The target is a DinB family protein from Deinococcus, possibly a single domain of it: MPDLTLPLETFRRNARVNAVLLAALTPDDFGLSDGRGGWTVGKHLTHMAGFRADWLSNISPAHVEPLFRLVEGQPVWRWEGHDPADLGEAFTLSDEAVLLAVHDALENNQPFADPWNEGTYQSNPAHFLMHTVVHDSHHRGQIMSLLRLGGHTREQMDELENHWAIWRE

The starting design is a 68-residue minibinder: SDDDDDEYEEEMFQKFLKIEPQMKKLILEKKANGDKEGVKKAILALLLIAKKYGPRSVERVKEEYKDF

Co-folded model of the target and the binder:
Amino acid sequence: MPDLTLPLETFRRNARVNAVLLAALTPDDFGLSDGRGGWTVGKHLTHMAGFRADWLSNISPAHVEPLFRLVEGQPVWRWEGHDPADLGEAFTLSDEAVLLAVHDALENNQPFADPWNEGTYQSNPAHFLMHTVVHDSHHRGQIMSLLRLGGHTREQMDELENHWAIWRE
Amino acid sequence: SDDDDDEYEEEMFQKFLKIEPQMKKLILEKKANGDKEGVKKAILALLLIAKKYGPRSVERVKEEYKDF
């Protein structure tokens, strides 16, 4: 069995960083953009959450079920709401779904193969944990820039970034 | 172009066919256990997944599970 201590610890710290960031945002922050047609803070966040279900749809579709809800009898992805509380739930449930899918691939020999690249994730399910972490970090960097551009003071940004100490724990 | 679109749609449909069996197995297990709400939720999840792969995949889910 591969030693997953580091990938799992990294993934859990990534989830905590996302939770800190999301808790620091106000509804007005979600609309912040570069004013030049780029993505808003909110779109970056929904894209981050949706990344998990989008990929799980390919590699472990049985774990996607918790990631939608019913609205008037119709299925709607949890990240497609624009309510910050819904996003917090979407991150929590989708991170849990990823961890369960990786566990099932390793412990219960469940499918974990990418239809476009058959061997990578099946051979190393932890690769998907790390892909998720890197993808989130790419978008968090853009979110931080948009918050600063949108009026957050240097002091406010420093206070938020102090929580990045999670990575050194 | 129509030819490129047809090839892409066919490729996406074939990818859906590779992933559907896991969900079908889950749906059939829930049905065998009498878990009617679980069956409905699993079919709805598969429908959402199928939308990613295109209209042929969506129609397949609707037809395959219409009596569930």

The site centres on a helical stretch of the target from D54 to E65, flanked by a hydrophobic strand patch (F68, L70, P75, W77) and a loop (P111, P115, W116). Binder helix 1 lies across target P61, A62 and the loop. Helix 2 covers the patch and sends K52 and Y53 toward target D54 and N58.

All structures and outcomes are computed, so each verdict describes the predicted quality of an interface, untested by experiment. Each step applies one or more swaps to the template, the best binder so far.

## Step 1: I19→T/K41→R/I49→W

Binder I19 rests on target P61, K41 on E65, and I49 on S57, P61 and V64. Against the target, the triple-swap form is predicted to perform worse than the template and is dropped.

It has no reliable placement, so its contacts cannot be read. Shrinking one side chain beside P61 while enlarging another may spoil the fit, but no swap is isolated.

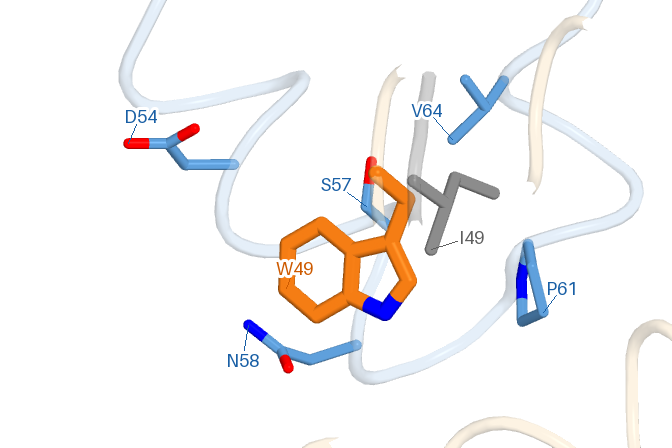
I49→W near target S57, P61 and V64, with the old side chain gray, the new one orange and target residues blue. In every panel, a dashed line is a polar contact in that particular model; the text goes by what most predictions agree on, which may be fewer bonds.

## Step 2: E11→D/Q22→F

Binder E11 grazes target W116, while Q22 touches P61, A62 and P111 and hydrogen-bonds to the A62 backbone. With E11→D/Q22→F in place, modelled engagement of the target is worse, and the template stays.

The binding position becomes uncertain. Phenylalanine is bulkier than glutamine and cannot make its hydrogen bond, though the shorter aspartate could also contribute.

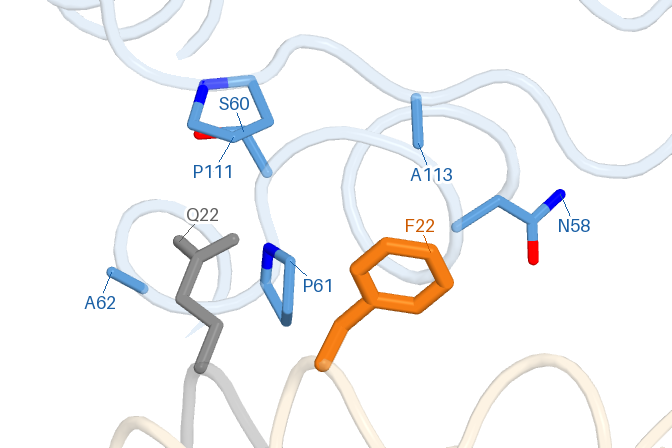
Q22→F beside target P61, A62 and P111.

## Step 3: K52→Y/Y53→L

Binder K52 forms a salt bridge with target D54 and hydrogen-bonds to its backbone, and both K52 and Y53 hydrogen-bond to N58. K52→Y/Y53→L is strongly unfavorable for predicted binding and is discarded.

No dependable complex emerges. The swaps remove the charge at 52 and the hydroxyl at 53, probably dismantling a polar anchor, although their shares cannot be separated.

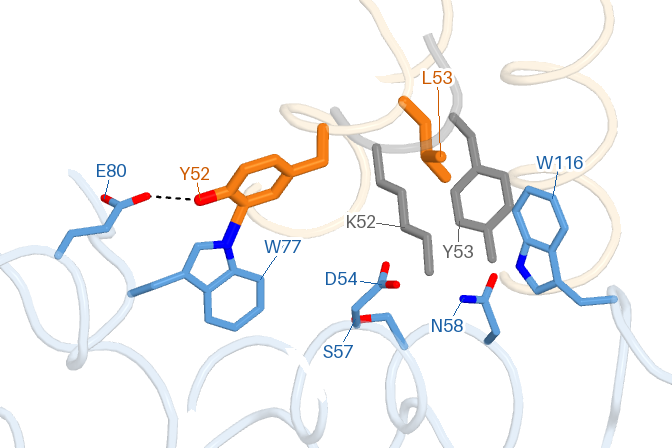
K52→Y/Y53→L near target D54, S57 and N58.

## Step 4: D4→S/K30→R/V39→T

Binder K30 only brushes target E65, and D4 and V39 have no lasting target partner. The variant gains predicted affinity and becomes the template.

R30 forms a salt bridge with E65, while S4 and T39 stay off the interface. Binder Q22 loses its contacts with target A62. Arginine's long reach and broad charged group suit a carboxylate, making the bridge a plausible explanation, but the three swaps arrive together.

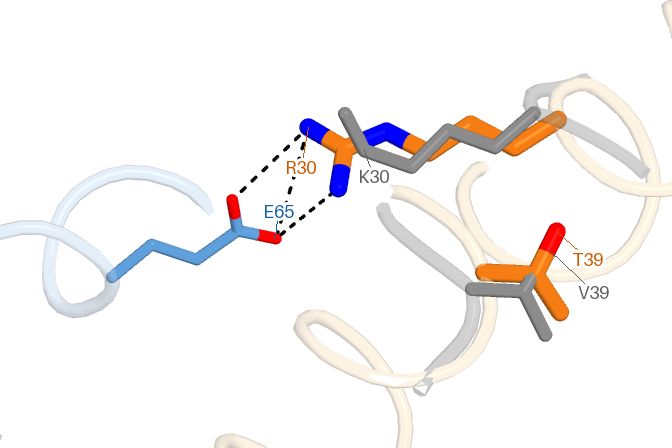
K30→R/V39→T, with target E65.

## Step 5: R30→W

Binder R30 holds the salt bridge to target E65. The R30→W form is computed to perform far worse against the target, so the template keeps arginine.

The variant cannot be placed with confidence. A large neutral ring cannot pair with the glutamate's charge, which likely explains some of the loss.

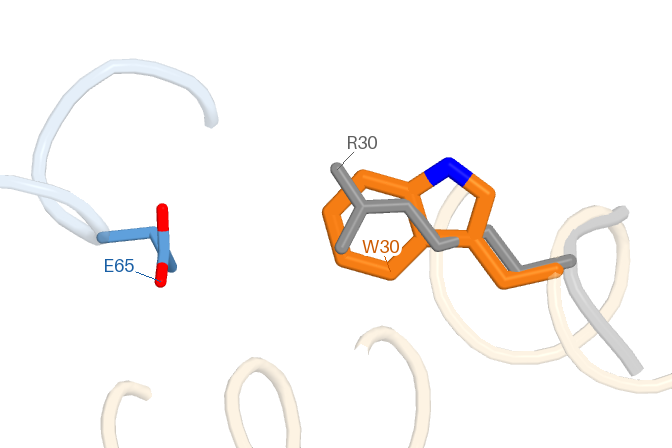
R30→W near target E65.

## Step 6: R30→K/K51→Q

Binder R30 pairs with target E65, and K51 makes no consistent target contact. With both swaps in place, the target is predicted to be engaged less well than by the template, and neither is kept.

Neither K30 nor Q51 holds on to the target, though binder L26 gains contact with A62. The missing bridge suggests that positive charge alone does not secure E65, but Q51 may also matter.

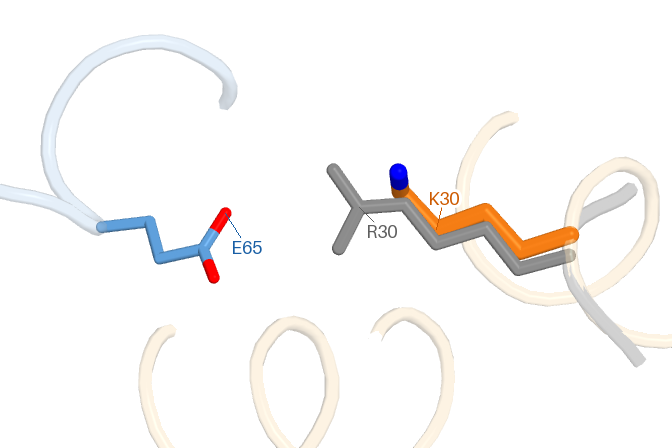
R30→K near target E65.

## Step 7: M23→W

Binder M23 sits against target P61 and A62. M23→W is roughly neutral for predicted binding, and methionine stays.

W23 covers target S57, P61 and V64 and hydrogen-bonds to the S57 backbone. Binder I19, Q22 and L26 also gain contacts, but I49 loses P61 and V64. The ring seems to take over surface that was already covered, which could cancel the gains.

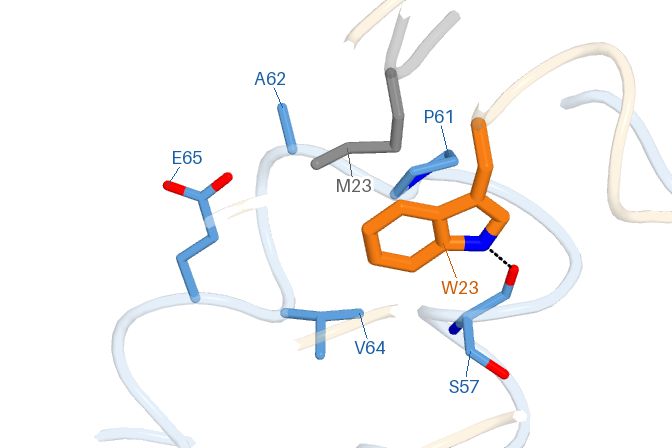
M23→W among target S57, P61, A62 and V64.

## Step 8: Q22→L

Binder Q22 now leans on target P61 and P111. The Q22→L variant keeps about the same predicted affinity and is not adopted.

L22 retains only P61. Elsewhere, binder L48 picks up target V76 and I49 loses P61. Glutamine's amide appears dispensable in this template, where it has no hydrogen bond to the target.

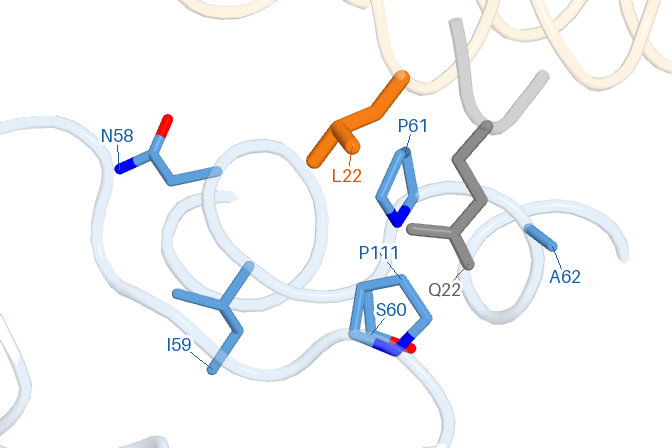
Q22→L beside target P61, A62 and P111.

## Step 9: K15→V/K41→R

Binder K15 lies on target W116, and K41 skims E65 and F68. Against the target, the K15→V/K41→R form is predicted to perform better than the template and replaces it.

V15 contacts both P115 and W116, a compact nonpolar group against the loop's rings. R41 rests on F68 and hydrogen-bonds to the backbones of E65 and F68, despite the nearby positive charge of target R78. Either swap, or both, could supply the gain.

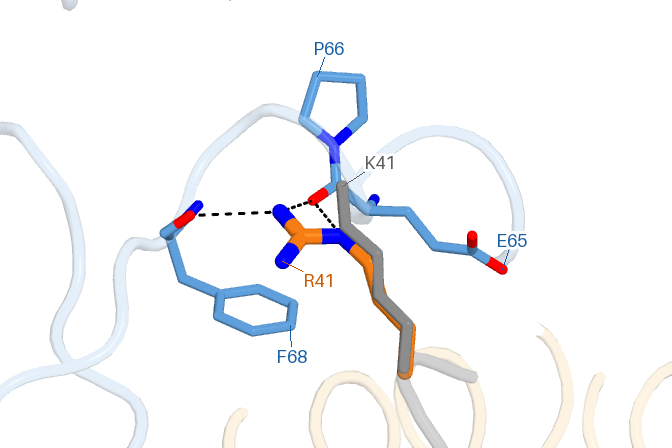
K41→R beside target E65, P66 and F68.

## Step 10: L26→V

Binder L26 touches target A62. With L26→V in place, the target is modelled as engaged about as well as by the template, which is retained.

The shorter V26 only just reaches A62 and E65, and binder K18 and I19 slip off target P115. These contacts probably contribute little.

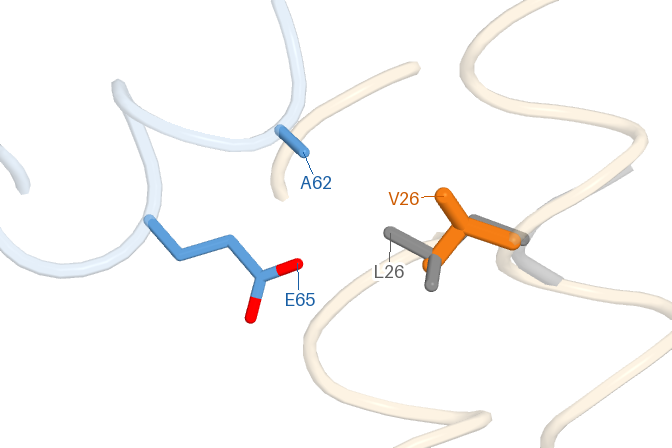
L26→V near target A62 and E65.

## Step 11: R30→K/E37→K/R41→N

Binder R30 bridges to target E65, R41 bonds to the E65 and F68 backbones, and E37 has no regular partner on the target. The combination is strongly unfavorable for computed binding and is rejected.

Here K30 keeps the salt bridge, and K37 stays unengaged. N41 touches E65 and F68 without the backbone bonds, while the backbone of binder A42 gains a hydrogen bond to E65. Asparagine's short reach is a likely cause, though it is not tested alone.

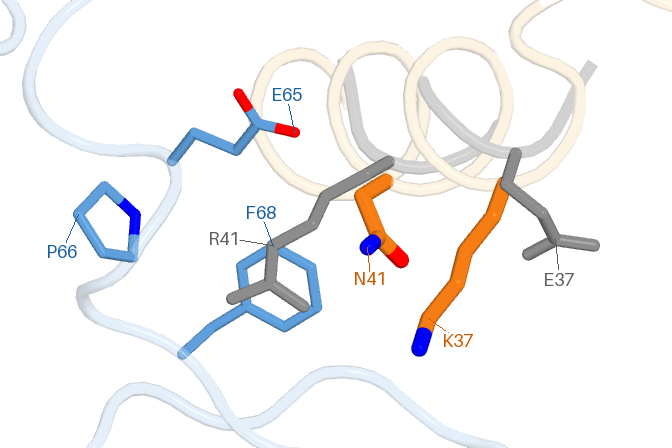
R41→N/E37→K, with target E65, P66 and F68.

## Step 12: L48→Y

Binder L48 nestles among target F68, P75 and W77. The L48→Y variant loses a great deal of predicted affinity, so leucine remains.

Y48 keeps those neighbours and adds hydrogen bonds to target W77 and E80, while binder K52 gains one to S57. However, binder R41 trades its backbone bonds and F68 packing for a salt bridge with E65. The larger ring may shift helix 2, costing more than the new bonds return.

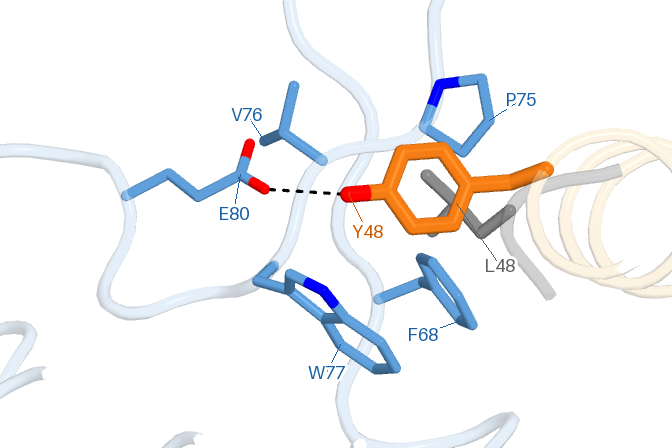
L48→Y among target F68, P75, W77 and E80.

## Step 13: D3→M

Binder D3, near the N-terminus, has no stable contact with the target. The D3→M form is predicted to perform on a par with the template and is not carried forward.

M3 is equally uninvolved, which fits the flat result. Binder K18 and I19 again lose target P115 at no evident cost.

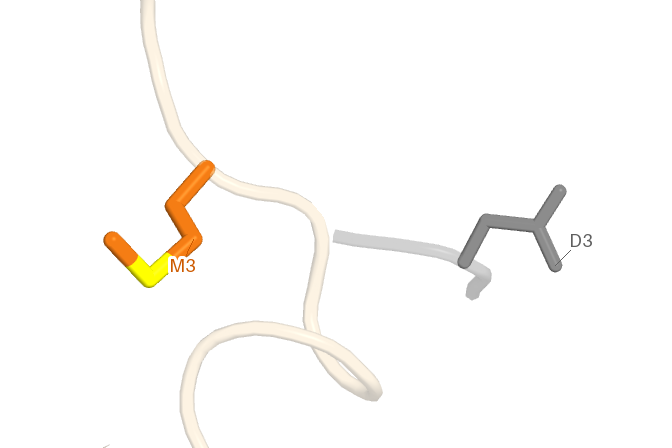
D3→M, with the old binder laid onto the new pose and no target residue close enough to draw.

## Step 14: P21→A

Binder P21 lies within helix 1 and makes no sustained target contact. With P21→A in place, predicted engagement of the target improves, and this variant becomes the template.

A21 finds no partner either, and binder K18 loses target P115, so the contacts do not explain the gain. Proline lacks the backbone NH that a helix uses for hydrogen bonding, and alanine may therefore steady helix 1.

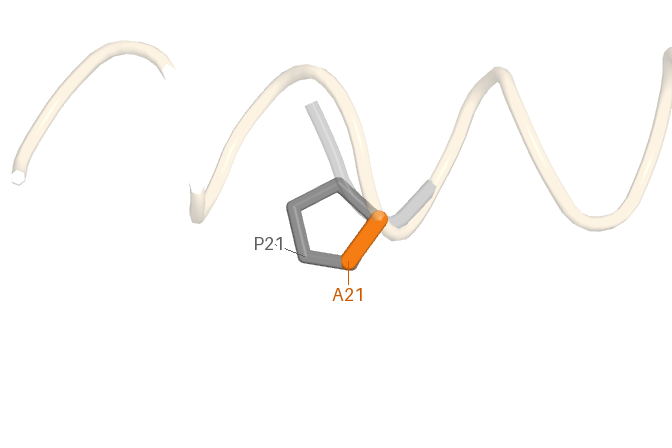
P21→A, with no target residue near enough to draw.

## Step 15: A45→Y

Binder A45 presents its methyl group to target F68. A45→Y is highly unfavorable for modelled binding and is set aside.

Y45 spreads over target P61, V64, E65, F68 and W77 and hydrogen-bonds to the P61 backbone. Meanwhile binder R41 loses its bond to the F68 backbone, and Q22 leaves P111. As at position 48, added bulk probably disturbs a close fit, even though it touches more of the target.

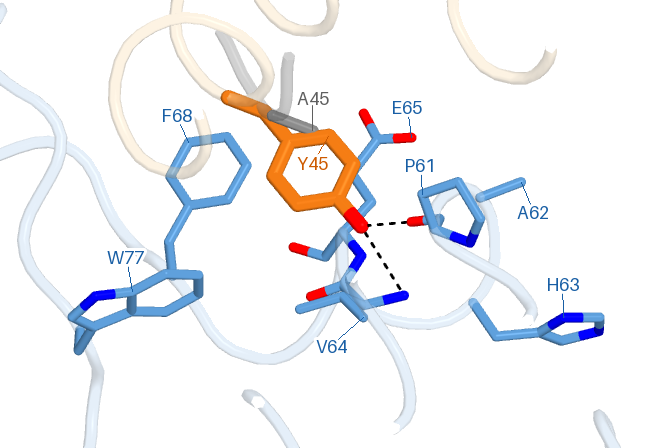
A45→Y among target P61, V64, E65, F68 and W77.

## Step 16: I19→N/R41→T/L48→Y

Binder I19 contacts target N58 and P61, R41 grips E65 and F68, and L48 sits on F68, P75 and W77. This variant suffers a large loss of predicted affinity, and the template stands.

Its placement is too uncertain to give contacts. L48→Y was already costly alone. A polar group against P61 and a side chain probably too short for R41's backbone bonds may add to the damage.

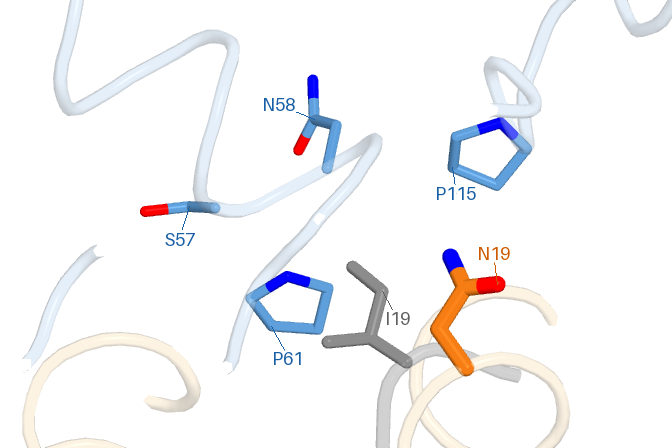
I19→N near target N58 and P61, with the variant laid onto the earlier design's pose.

## Step 17: E11→D/R41→Q/I49→V

Binder E11 rests on target W116, R41 bonds to the E65 and F68 backbones, and I49 covers S57, P61 and V64. Against the target, this form is computed to perform far worse than the template and is dropped.

D11 lets go of W116, Q41 keeps the packing without the backbone bonds, and V49 touches S57 and W77 but leaves P61 and V64. Binder L44 loses target L70, while K18 and L48 gain contacts. Each swap shortens a contacting side chain, so any could contribute.

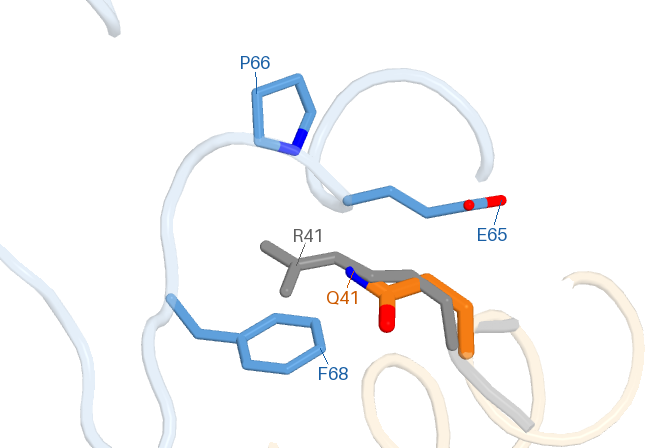
R41→Q beside target E65, P66 and F68.

## Step 18: R30→K

Binder R30 is salt-bridged to target E65. With R30→K alone in place, the target is expected to be engaged less well than by the template, so arginine stays.

K30 makes no lasting contact. Binder R41 takes up a bridge to E65, L26 gains target A62, and L44 loses L70. This isolates the preference for arginine at 30. Lysine can form the bridge, as in step 11, but apparently does so less reliably.

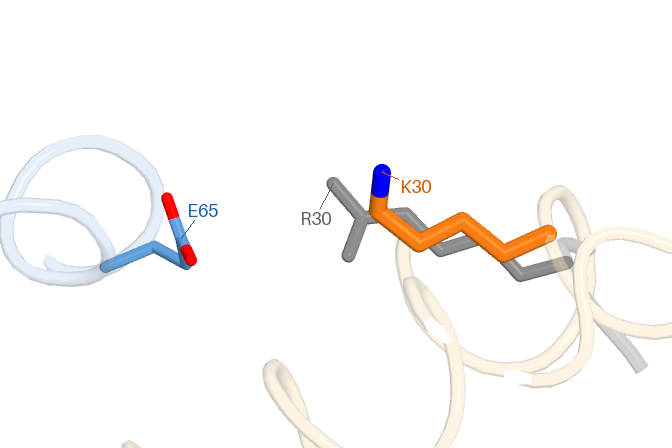
R30→K alongside target E65.

## The resulting design

The best design overall is the template from step 14: SDDSDDEYEEEMFQVFLKIEAQMKKLILERKANGDKEGTKRAILALLLIAKKYGPRSVERVKEEYKDF

It carries D4→S/K15→V/P21→A/K30→R/V39→T/K41→R. Its predicted binding is far better than that of the start, and its interface is modelled with confidence.

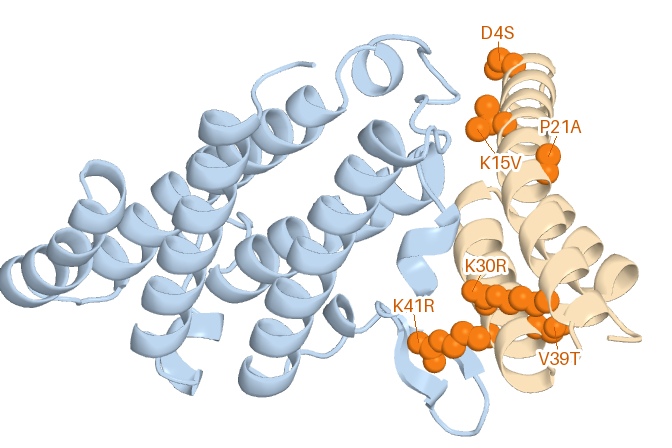
The whole final complex, with the target pale blue, the binder pale orange and side chains that differ from the start as orange spheres.

## What the target wants

The predictions favor a close-fitting nonpolar centre with polar anchors on either side. One anchor is arginine at binder position 30, paired with target E65. Nearby, arginine at 41 reaches the E65 and F68 backbones, though it is never swapped alone. On the other side, binder K52 and Y53 hold target D54 and N58 through charge and hydrogen bonds, and are tested only as a pair.

In the centre, the favored design sets binder L44, a small A45 and an aliphatic L48 on the patch around target F68, while I19, M23 and I49 surround target P61. Binder M12 and V15 offer nonpolar surface to target W116. Within helix 1, alanine is preferred to proline at 21. Binder positions 3, 22, 23 and 26 tolerate the single swaps tried, without benefit.

The predictions argue against tyrosine at 45 or 48, against lysine or tryptophan at 30, and, more tentatively, against shorter side chains at 41. On this surface, extra contacts from a bulky residue do not appear to pay when they disturb existing backbone hydrogen bonds.